# Side-chain substitutions in an antibody Fv against a bacterial immunity protein

The target was an Immunity protein 35 domain-containing protein from bacteria, possibly a single domain of it.

Target sequence: MTDLLTLAFEWRKSNGYIDKGGVIVLLDYEIQGWVDLLRNPEHWEPGCIAITEDGTLYKAIGGNSYDGADRWQILEKI

Starting Fv, numbered sequentially along its heavy (H:) and light (L:) chains: VH: EVQLVESGGGLVQPGGSLRLSCAASGFTVSDYYIHWVRQAPGKGLEWVASILPSDGDISYADSVKGRFTISADTSKNTAYLQMNSLRAEDTAVYYCARLLDIEGEVYVWLNPIGYWGQGTLVTVSS VL: DIQMTQSPSSLSASVGDRVTITCRASQSILSALAWYQQKPGKAPKLLIYSASTLQSGVPSRFSGSRSGTDFTLTISSLQPEDFATYYCQQSRSGITFGQGTKVEIK

A model of the two together, with the target as the first chain:
Amino acid sequence: MTDLLTLAFEWRKSNGYIDKGGVIVLLDYEIQGWVDLLRNPEHWEPGCIAITEDGTLYKAIGGNSYDGADRWQILEKI
Amino acid sequence: EVQLVESGGGLVQPGGSLRLSCAASGFTVSDYYIHWVRQAPGKGLEWVASILPSDGDISYADSVKGRFTISADTSKNTAYLQMNSLRAEDTAVYYCARLLDIEGEVYVWLNPIGYWGQGTLVTVSS
Amino acid sequence: DIQMTQSPSSLSASVGDRVTITCRASQSILSALAWYQQKPGKAPKLLIYSASTLQSGVPSRFSGSRSGTDFTLTISSLQPEDFATYYCQQSRSGITFGQGTKVEIK
């Protein structure tokens, strides 16, 4: 959690995406990309984490690594 | 309007050299991956090389590695393909291409090709 | 490297027929697949990207779909101007093209 938030923030800082909104998508602590709003779970492997700029987390669930994920599920903040 | 215009093709003997140019307009070449894709007569499309000039990120197909060099001159908004040690199997139409911009998405992998030039013919023949 | 296996190599069809062309990736590429049309003596033209998104200006009779690593281009009602060769292209890891499918009008 904390490592993922730091990775996402550092990517935004390095790439000019501070205050650009959207989500940073990670898989296994590796940046996969950025999208302007959460959509198309099937473009991502199940297990990807999407992080909004304000720190809300979603997980790509369902599906498989061949078909991609079925949906984004909001994770409960701790 | 995005445009790509290839030039520099022609007839060359095996073992010879040729430099292709890709003049770009409607975008700044240093900001985008530029690709060379070739098509042998009656055959399919084969990716050859790519460059992202701003980062110096360059890659080559195994079939041309060590013989071809991709480069860019940002002051002329032009990419180049230097082809050395040419072989008969390098005979093809060579296309210059740029990736498609997909709004609102940035991936760590490449977007597909969105823009193609009209191609320039390279013939390698004794 | 990811290999793209395209089938059939060629086909003949009549105007008005539904035409289906298939590409299979050697490993998962998710939706990182595009379809191109190429007419003799011309550069390829982008039809579909992200497996199923129609490029601007492309007629709605063209559609794309994905099931795992199997991708399909469909022309719902073949027109005389659709005589061409079609290529798929993956961009998940490098750039690889299918071998092409030549569509001939009977």

All structures were computed, and every outcome came from comparing modelled interfaces rather than from measurement.

## Design 1: H:104

The first substitution was G to V at position H:104, in CDR-H3, where the glycine formed a backbone-to-backbone hydrogen bond with target D36. It was predicted to impair binding, and the starting design remained the current lead. The variant could not be placed reliably on the target. A branched side chain may have restricted a backbone shape that glycine adopts easily.

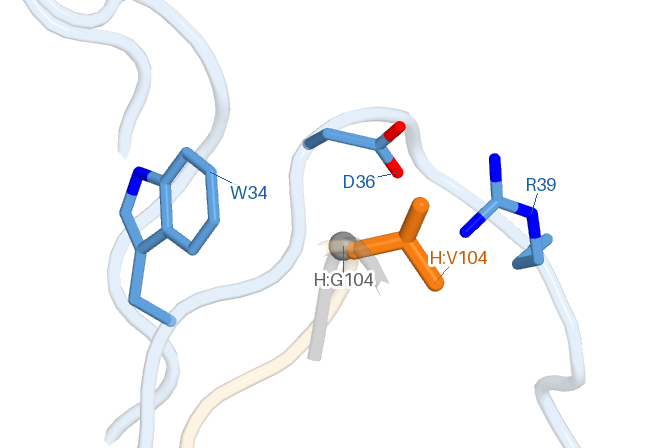
G to V at H:104 beside target W34, D36 and R39, with the old side chain gray, the new one orange and target residues blue. These views use one predicted model apiece and draw its polar contacts as dashes; the text goes by what most predictions agree on, which may be fewer bonds.

## Design 2: H:107

Y to F at position H:107 removed the hydroxyl from a CDR-H3 ring resting against target W44. Predicted binding was greatly improved, making this the current lead.

The phenylalanine still lay against W44. H:E105 traded its salt bridge with target R39 for hydrogen bonds to N40 and H43, and L:S28 gained contact with target Y66. The hydroxyl may have been costly to bury, and removing it perhaps let the loop settle differently.

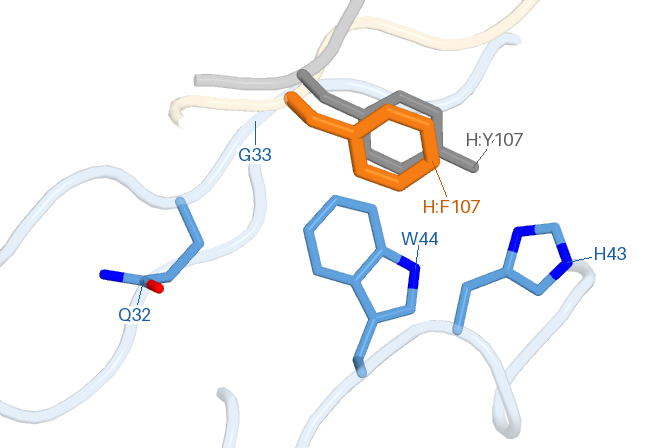
Y to F at H:107, with target Q32, G33, H43 and W44.

## Design 3: H:107

Next came F to Q at position H:107, replacing the ring beside target W44 with an amide. Predicted binding fell sharply, so phenylalanine stayed. No dependable arrangement of the complex emerged. Like the tyrosine comparison, this suggested that the site preferred a nonpolar surface.

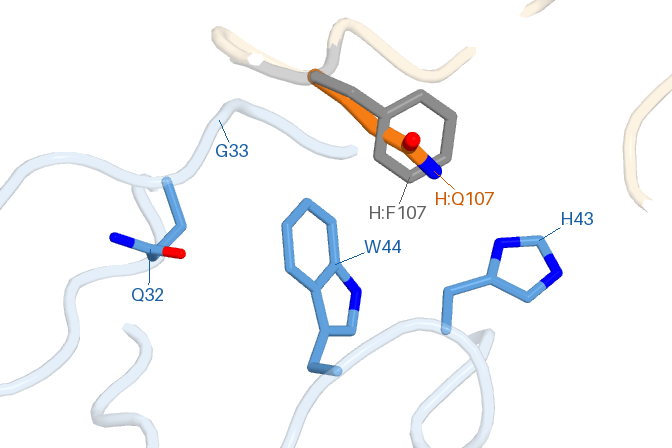
F to Q at H:107, near target Q32, G33, H43 and W44.

## Design 4: H:108

V to Y at position H:108 enlarged a CDR-H3 residue that touched target I31 and Q32 and paired its backbone with that of Q32. This was predicted to impair binding severely and was dropped. The variant's placement was uncertain, but tyrosine was plausibly too bulky to fit where the loop ran along the target's strand.

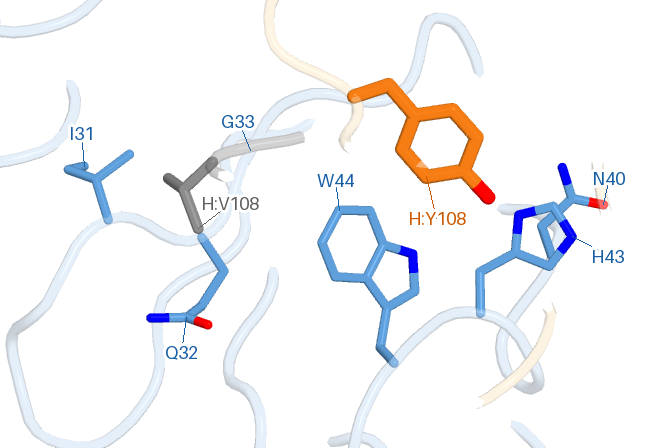
V to Y at H:108, overlaid on the earlier design's pose, with target I31, Q32, G33 and W44.

## Design 5: H:104

G to N at position H:104 added a polar side chain to the residue whose backbone bonded to target D36. Predicted binding was much reduced, and the current lead stood.

Asparagine kept that bond and leaned against D36. However, H:E105 lost its hydrogen bonds to target N40 and H43, and H:V106 lost its packing against target W34. Accommodating the side chain apparently shifted its neighbours.

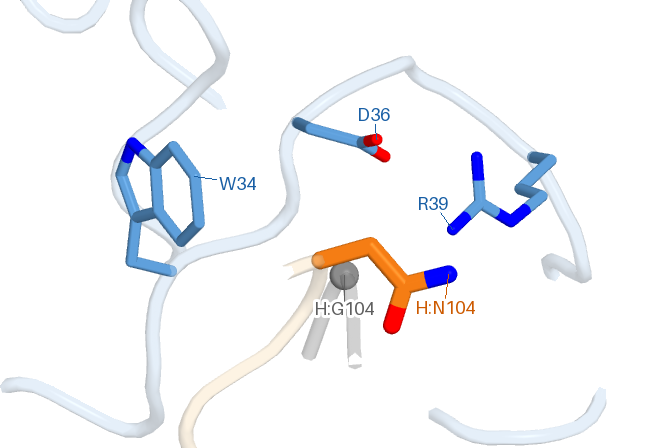
G to N at H:104, beside target W34, D36 and R39.

## Design 6: H:104

G to L at position H:104 put a larger, nonpolar residue at the backbone link to target D36. A steep loss of binding was predicted, and glycine was retained. The modelled complex was too uncertain to interpret. With polar and nonpolar replacements both faring poorly, the likely problem was having a side chain here at all.

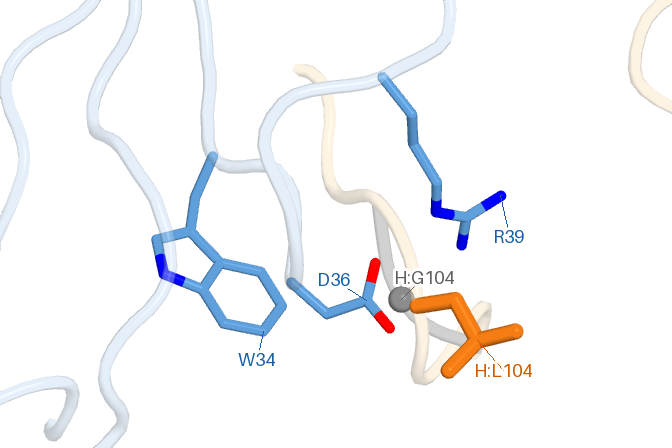
G to L at H:104, with target W34, D36 and R39.

## Design 7: L:31

In CDR-L1, S to V at position L:31 replaced a serine that only grazed target H43 in the current lead. The substitution was predicted to improve binding and was carried forward.

Valine sat against H43, probably covering the histidine ring better than the small, polar serine had. Elsewhere, the H:G104 backbone gained a hydrogen bond to target R39, while H:W109 lost contact with target W44.

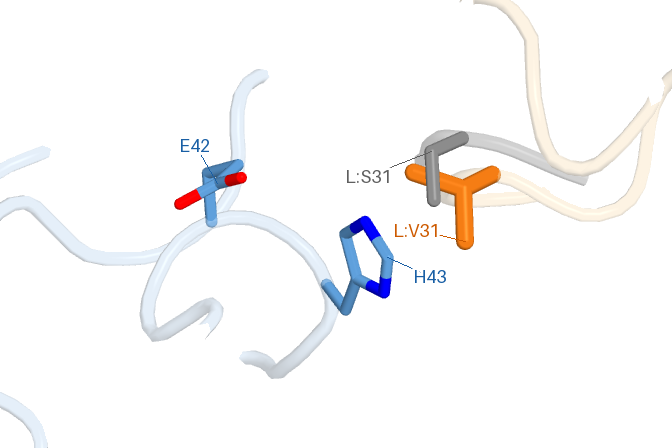
S to V at L:31, next to target E42 and H43.

## Design 8: H:104 and H:107

This design combined G to L at position H:104 with F to M at position H:107. The glycine's backbone had bonded to target D36 and R39, and the phenylalanine had rested on W44. Predicted binding was strongly reduced, and neither was kept.

Leucine held on to D36 but not R39, while methionine touched H43 and W44. H:W109 gained contacts with target Q32 and W44, but H:E105 lost its bond to N40 and H:V106 its packing with W11 and W34. Leucine had already fared badly alone, so methionine's own effect remained unknown.

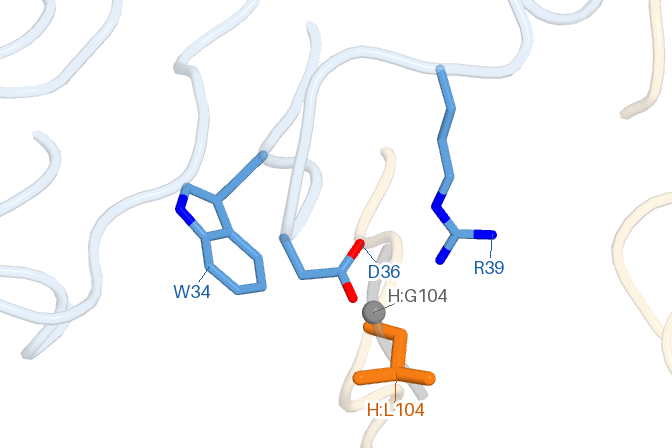
G to L at H:104, shown with target W34, D36 and R39.

## Design 9: L:50

S to A at position L:50 removed a hydroxyl from a CDR-L2 residue with no consistent target contact. This was predicted to impair binding greatly, so serine stayed. Alanine made no lasting contact either, and the only difference was that H:V108 gained packing against target I31. The contacts did not explain the loss.

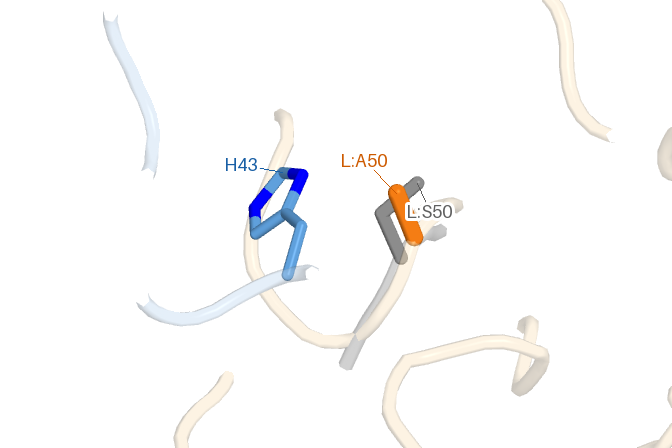
S to A at L:50, with target H43.

## Design 10: L:30

L to F at position L:30 enlarged a CDR-L1 side chain that lay against target E45. Predicted binding was reduced, leaving the current lead in place.

The ring reached target H43, W44 and E45, and H:V108 gained contact with I31, but L:S28 lost its hydrogen bond to the target's S65 backbone. The added bulk may have nudged CDR-L1 out of position, outweighing the broader contact.

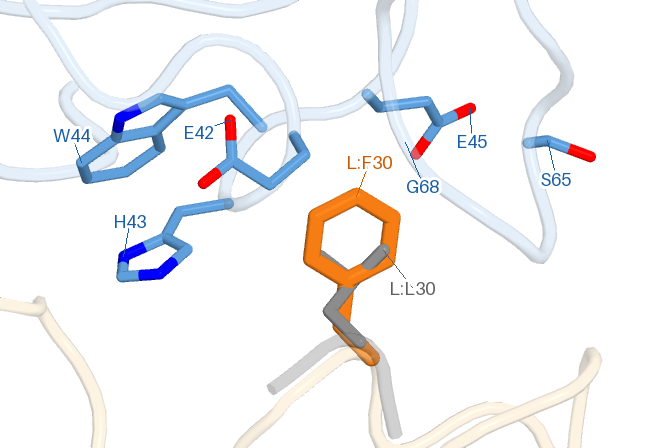
L to F at L:30, among target H43, W44, E45 and S65.

## Design 11: H:104 and L:50

G to D at position H:104 was paired with S to K at position L:50. The glycine had made backbone bonds to target D36 and R39, whereas the serine had no regular partner. Together they were predicted to impair binding severely, and both were discarded.

Aspartate kept the D36 bond and formed a salt bridge with R39, but brought its negative charge close to that of D36. Lysine reached target H43. Repulsion may have added to the cost of losing glycine, though the two substitutions could not be judged separately.

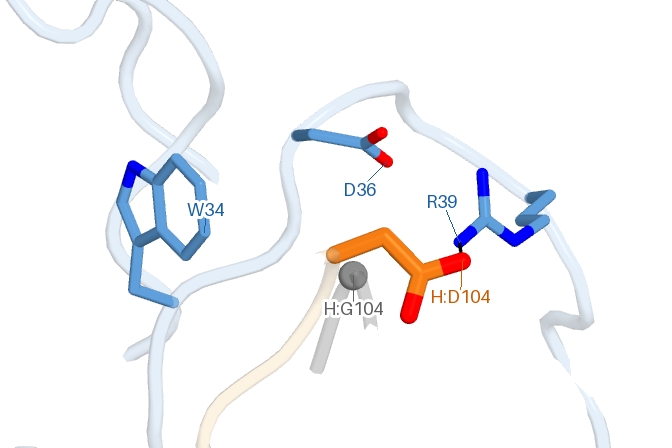
G to D at H:104, beside target W34, D36 and R39.

## Design 12: H:105 and L:31

E to Q at position H:105 accompanied V to E at position L:31. The CDR-H3 glutamate had touched target V35 and hydrogen-bonded to N40 and H43, and the valine had covered H43. Predicted binding dropped steeply, and the pair was rejected. No trustworthy placement was found. Both substitutions altered the charge around H43, so either could have been responsible.

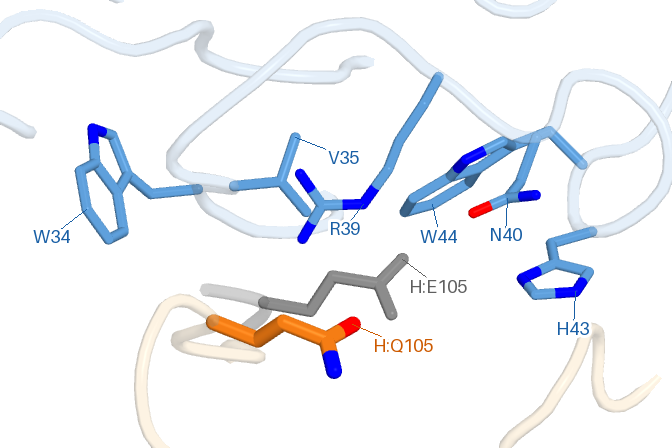
E to Q at H:105, with target V35, R39, N40 and H43.

## Design 13: H:104 and L:31

G to H at position H:104 came with V to T at position L:31, changing the backbone partner of target D36 and R39 and the residue covering H43. Predicted binding was far weaker, so the current lead was retained.

Histidine kept the D36 bond and pressed against D36 and R39, but the backbone bond to R39 disappeared. Threonine still touched H43. Earlier results made the loss of glycine the likelier cause, although threonine was never tested alone.

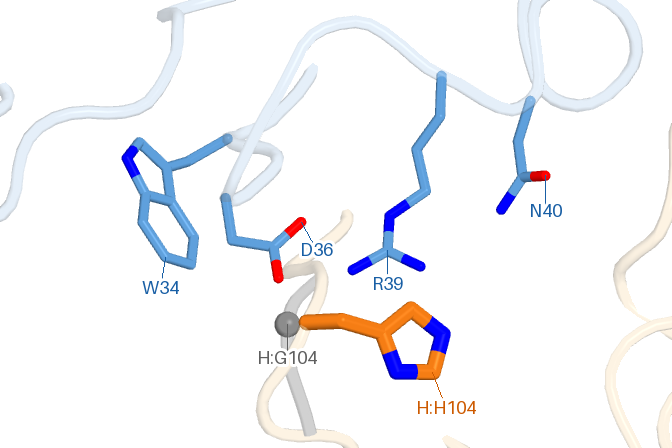
G to H at H:104, near target W34, D36, R39 and N40.

## Design 14: H:103 and H:106

Within CDR-H3, E to D at position H:103 was combined with V to E at position H:106. The glutamate had only brushed target R39, while the valine had nestled against W11 and W34 and paired with the W34 backbone. A large reduction in binding was predicted, and neither substitution advanced. The complex could not be modelled with confidence. Placing a charge against the tryptophans was a plausible cause, but its effect was not isolated.

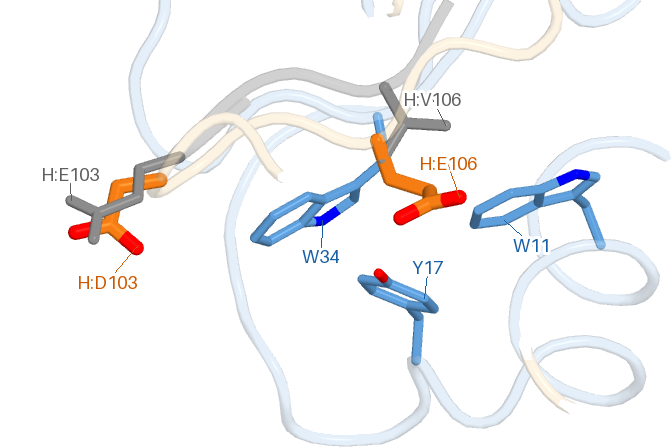
V to E at H:106 and E to D at H:103, with target W11, Y17 and W34.

## Design 15: H:99 and H:110

L to D at position H:99 and L to G at position H:110 replaced two CDR-H3 leucines, neither in sustained contact with the target. Predicted binding was improved, and this became the current lead.

The new residues made no sustained contact either, but H:V108 gained packing against target I31, and H:W109 against Q32 and W44. The pair may have changed how the loop presented these residues, though neither substitution could be credited individually.

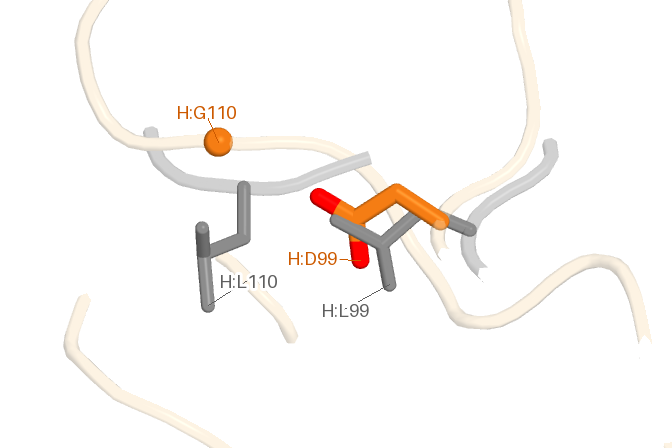
L to D at H:99 and L to G at H:110, with no target residue near enough to draw.

## Design 16: H:107 and L:30

F to P at position H:107 was joined by L to G at position L:30. Both original side chains had rested on target W44, and the leucine also on E45. The combination was predicted to impair binding greatly and was set aside.

Proline only skimmed target Q32 and G33, and glycine had no stable contact. H:E105 now touched W44, but H:V106 lost its packing with W11 and Y17, and H:G104 its bond to R39. Uncovering W44 and constraining the loop with proline may both have contributed.

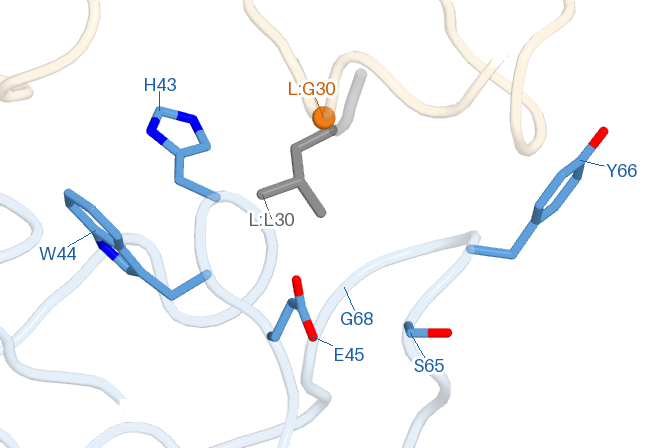
L to G at L:30, with target H43, W44, E45 and S65.

## Design 17: H:105

E to A at position H:105 truncated the side chain that touched target V35 and hydrogen-bonded to N40 and H43. Predicted binding was sharply reduced, so glutamate stayed.

Alanine made only faint contact with W34 and V35, and H:G104 lost its bond to target R39. The glutamate's reach and hydrogen bonds had probably helped anchor this stretch of loop.

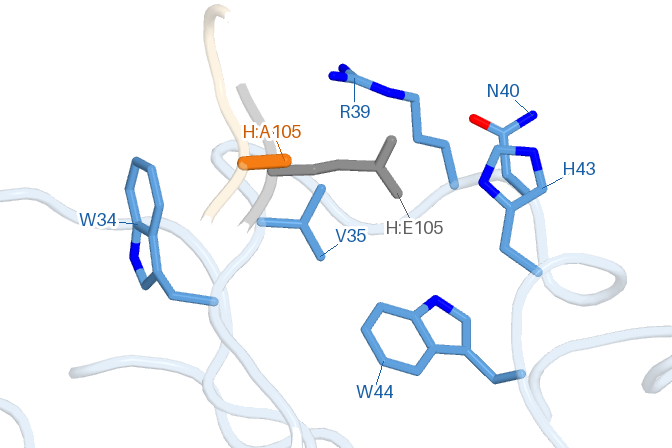
E to A at H:105, among target W34, V35, N40 and H43.

## What the predictions favored

The best overall was design 15, carrying Y to F at H:107, S to V at L:31, L to D at H:99 and L to G at H:110. Its interface was modelled with confidence, and its predicted binding was much improved over the start.

Final sequence: VH: EVQLVESGGGLVQPGGSLRLSCAASGFTVSDYYIHWVRQAPGKGLEWVASILPSDGDISYADSVKGRFTISADTSKNTAYLQMNSLRAEDTAVYYCARDLDIEGEVFVWGNPIGYWGQGTLVTVSS VL: DIQMTQSPSSLSASVGDRVTITCRASQSILVALAWYQQKPGKAPKLLIYSASTLQSGVPSRFSGSRSGTDFTLTISSLQPEDFATYYCQQSRSGITFGQGTKVEIK

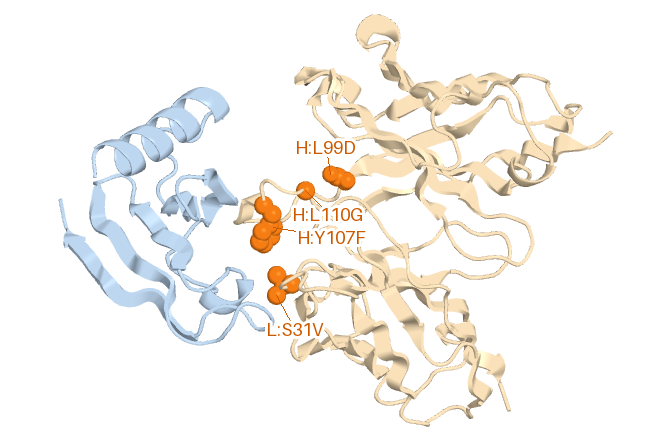
The whole final complex, with the target pale blue, the binder pale orange and side chains differing from the start as orange spheres.

The predictions favored a CDR-H3 whose backbone paired with target Q32, W34 and D36. Glycine suited H:104, and glutamate at H:105 supplied hydrogen bonds to target N40 and H43. Compact, nonpolar valines served at H:106, against target W11, Y17 and W34, and at H:108, against I31 and Q32. Target W44 was met by H:W109 and by H:107, where a ring without a hydroxyl did best. Behind these contacts, H:D99 and H:G110 were favored as a pair.

On the light chain, the predictions favored valine at L:31 against target H43, leucine at L:30 against W44 and E45, and serine at L:50 for reasons that stayed unclear. L:S28 and framework residues L:R66, L:G68 and L:T69 engaged the target's S65 to D67 loop, although none was varied.

The changes to avoid, according to the predictions, were adding a side chain at H:104, truncating H:105, making H:107 polar, and putting bulky rings at H:108 or L:30. Charges at H:106 and L:31 were suspect, but were tried only alongside other substitutions.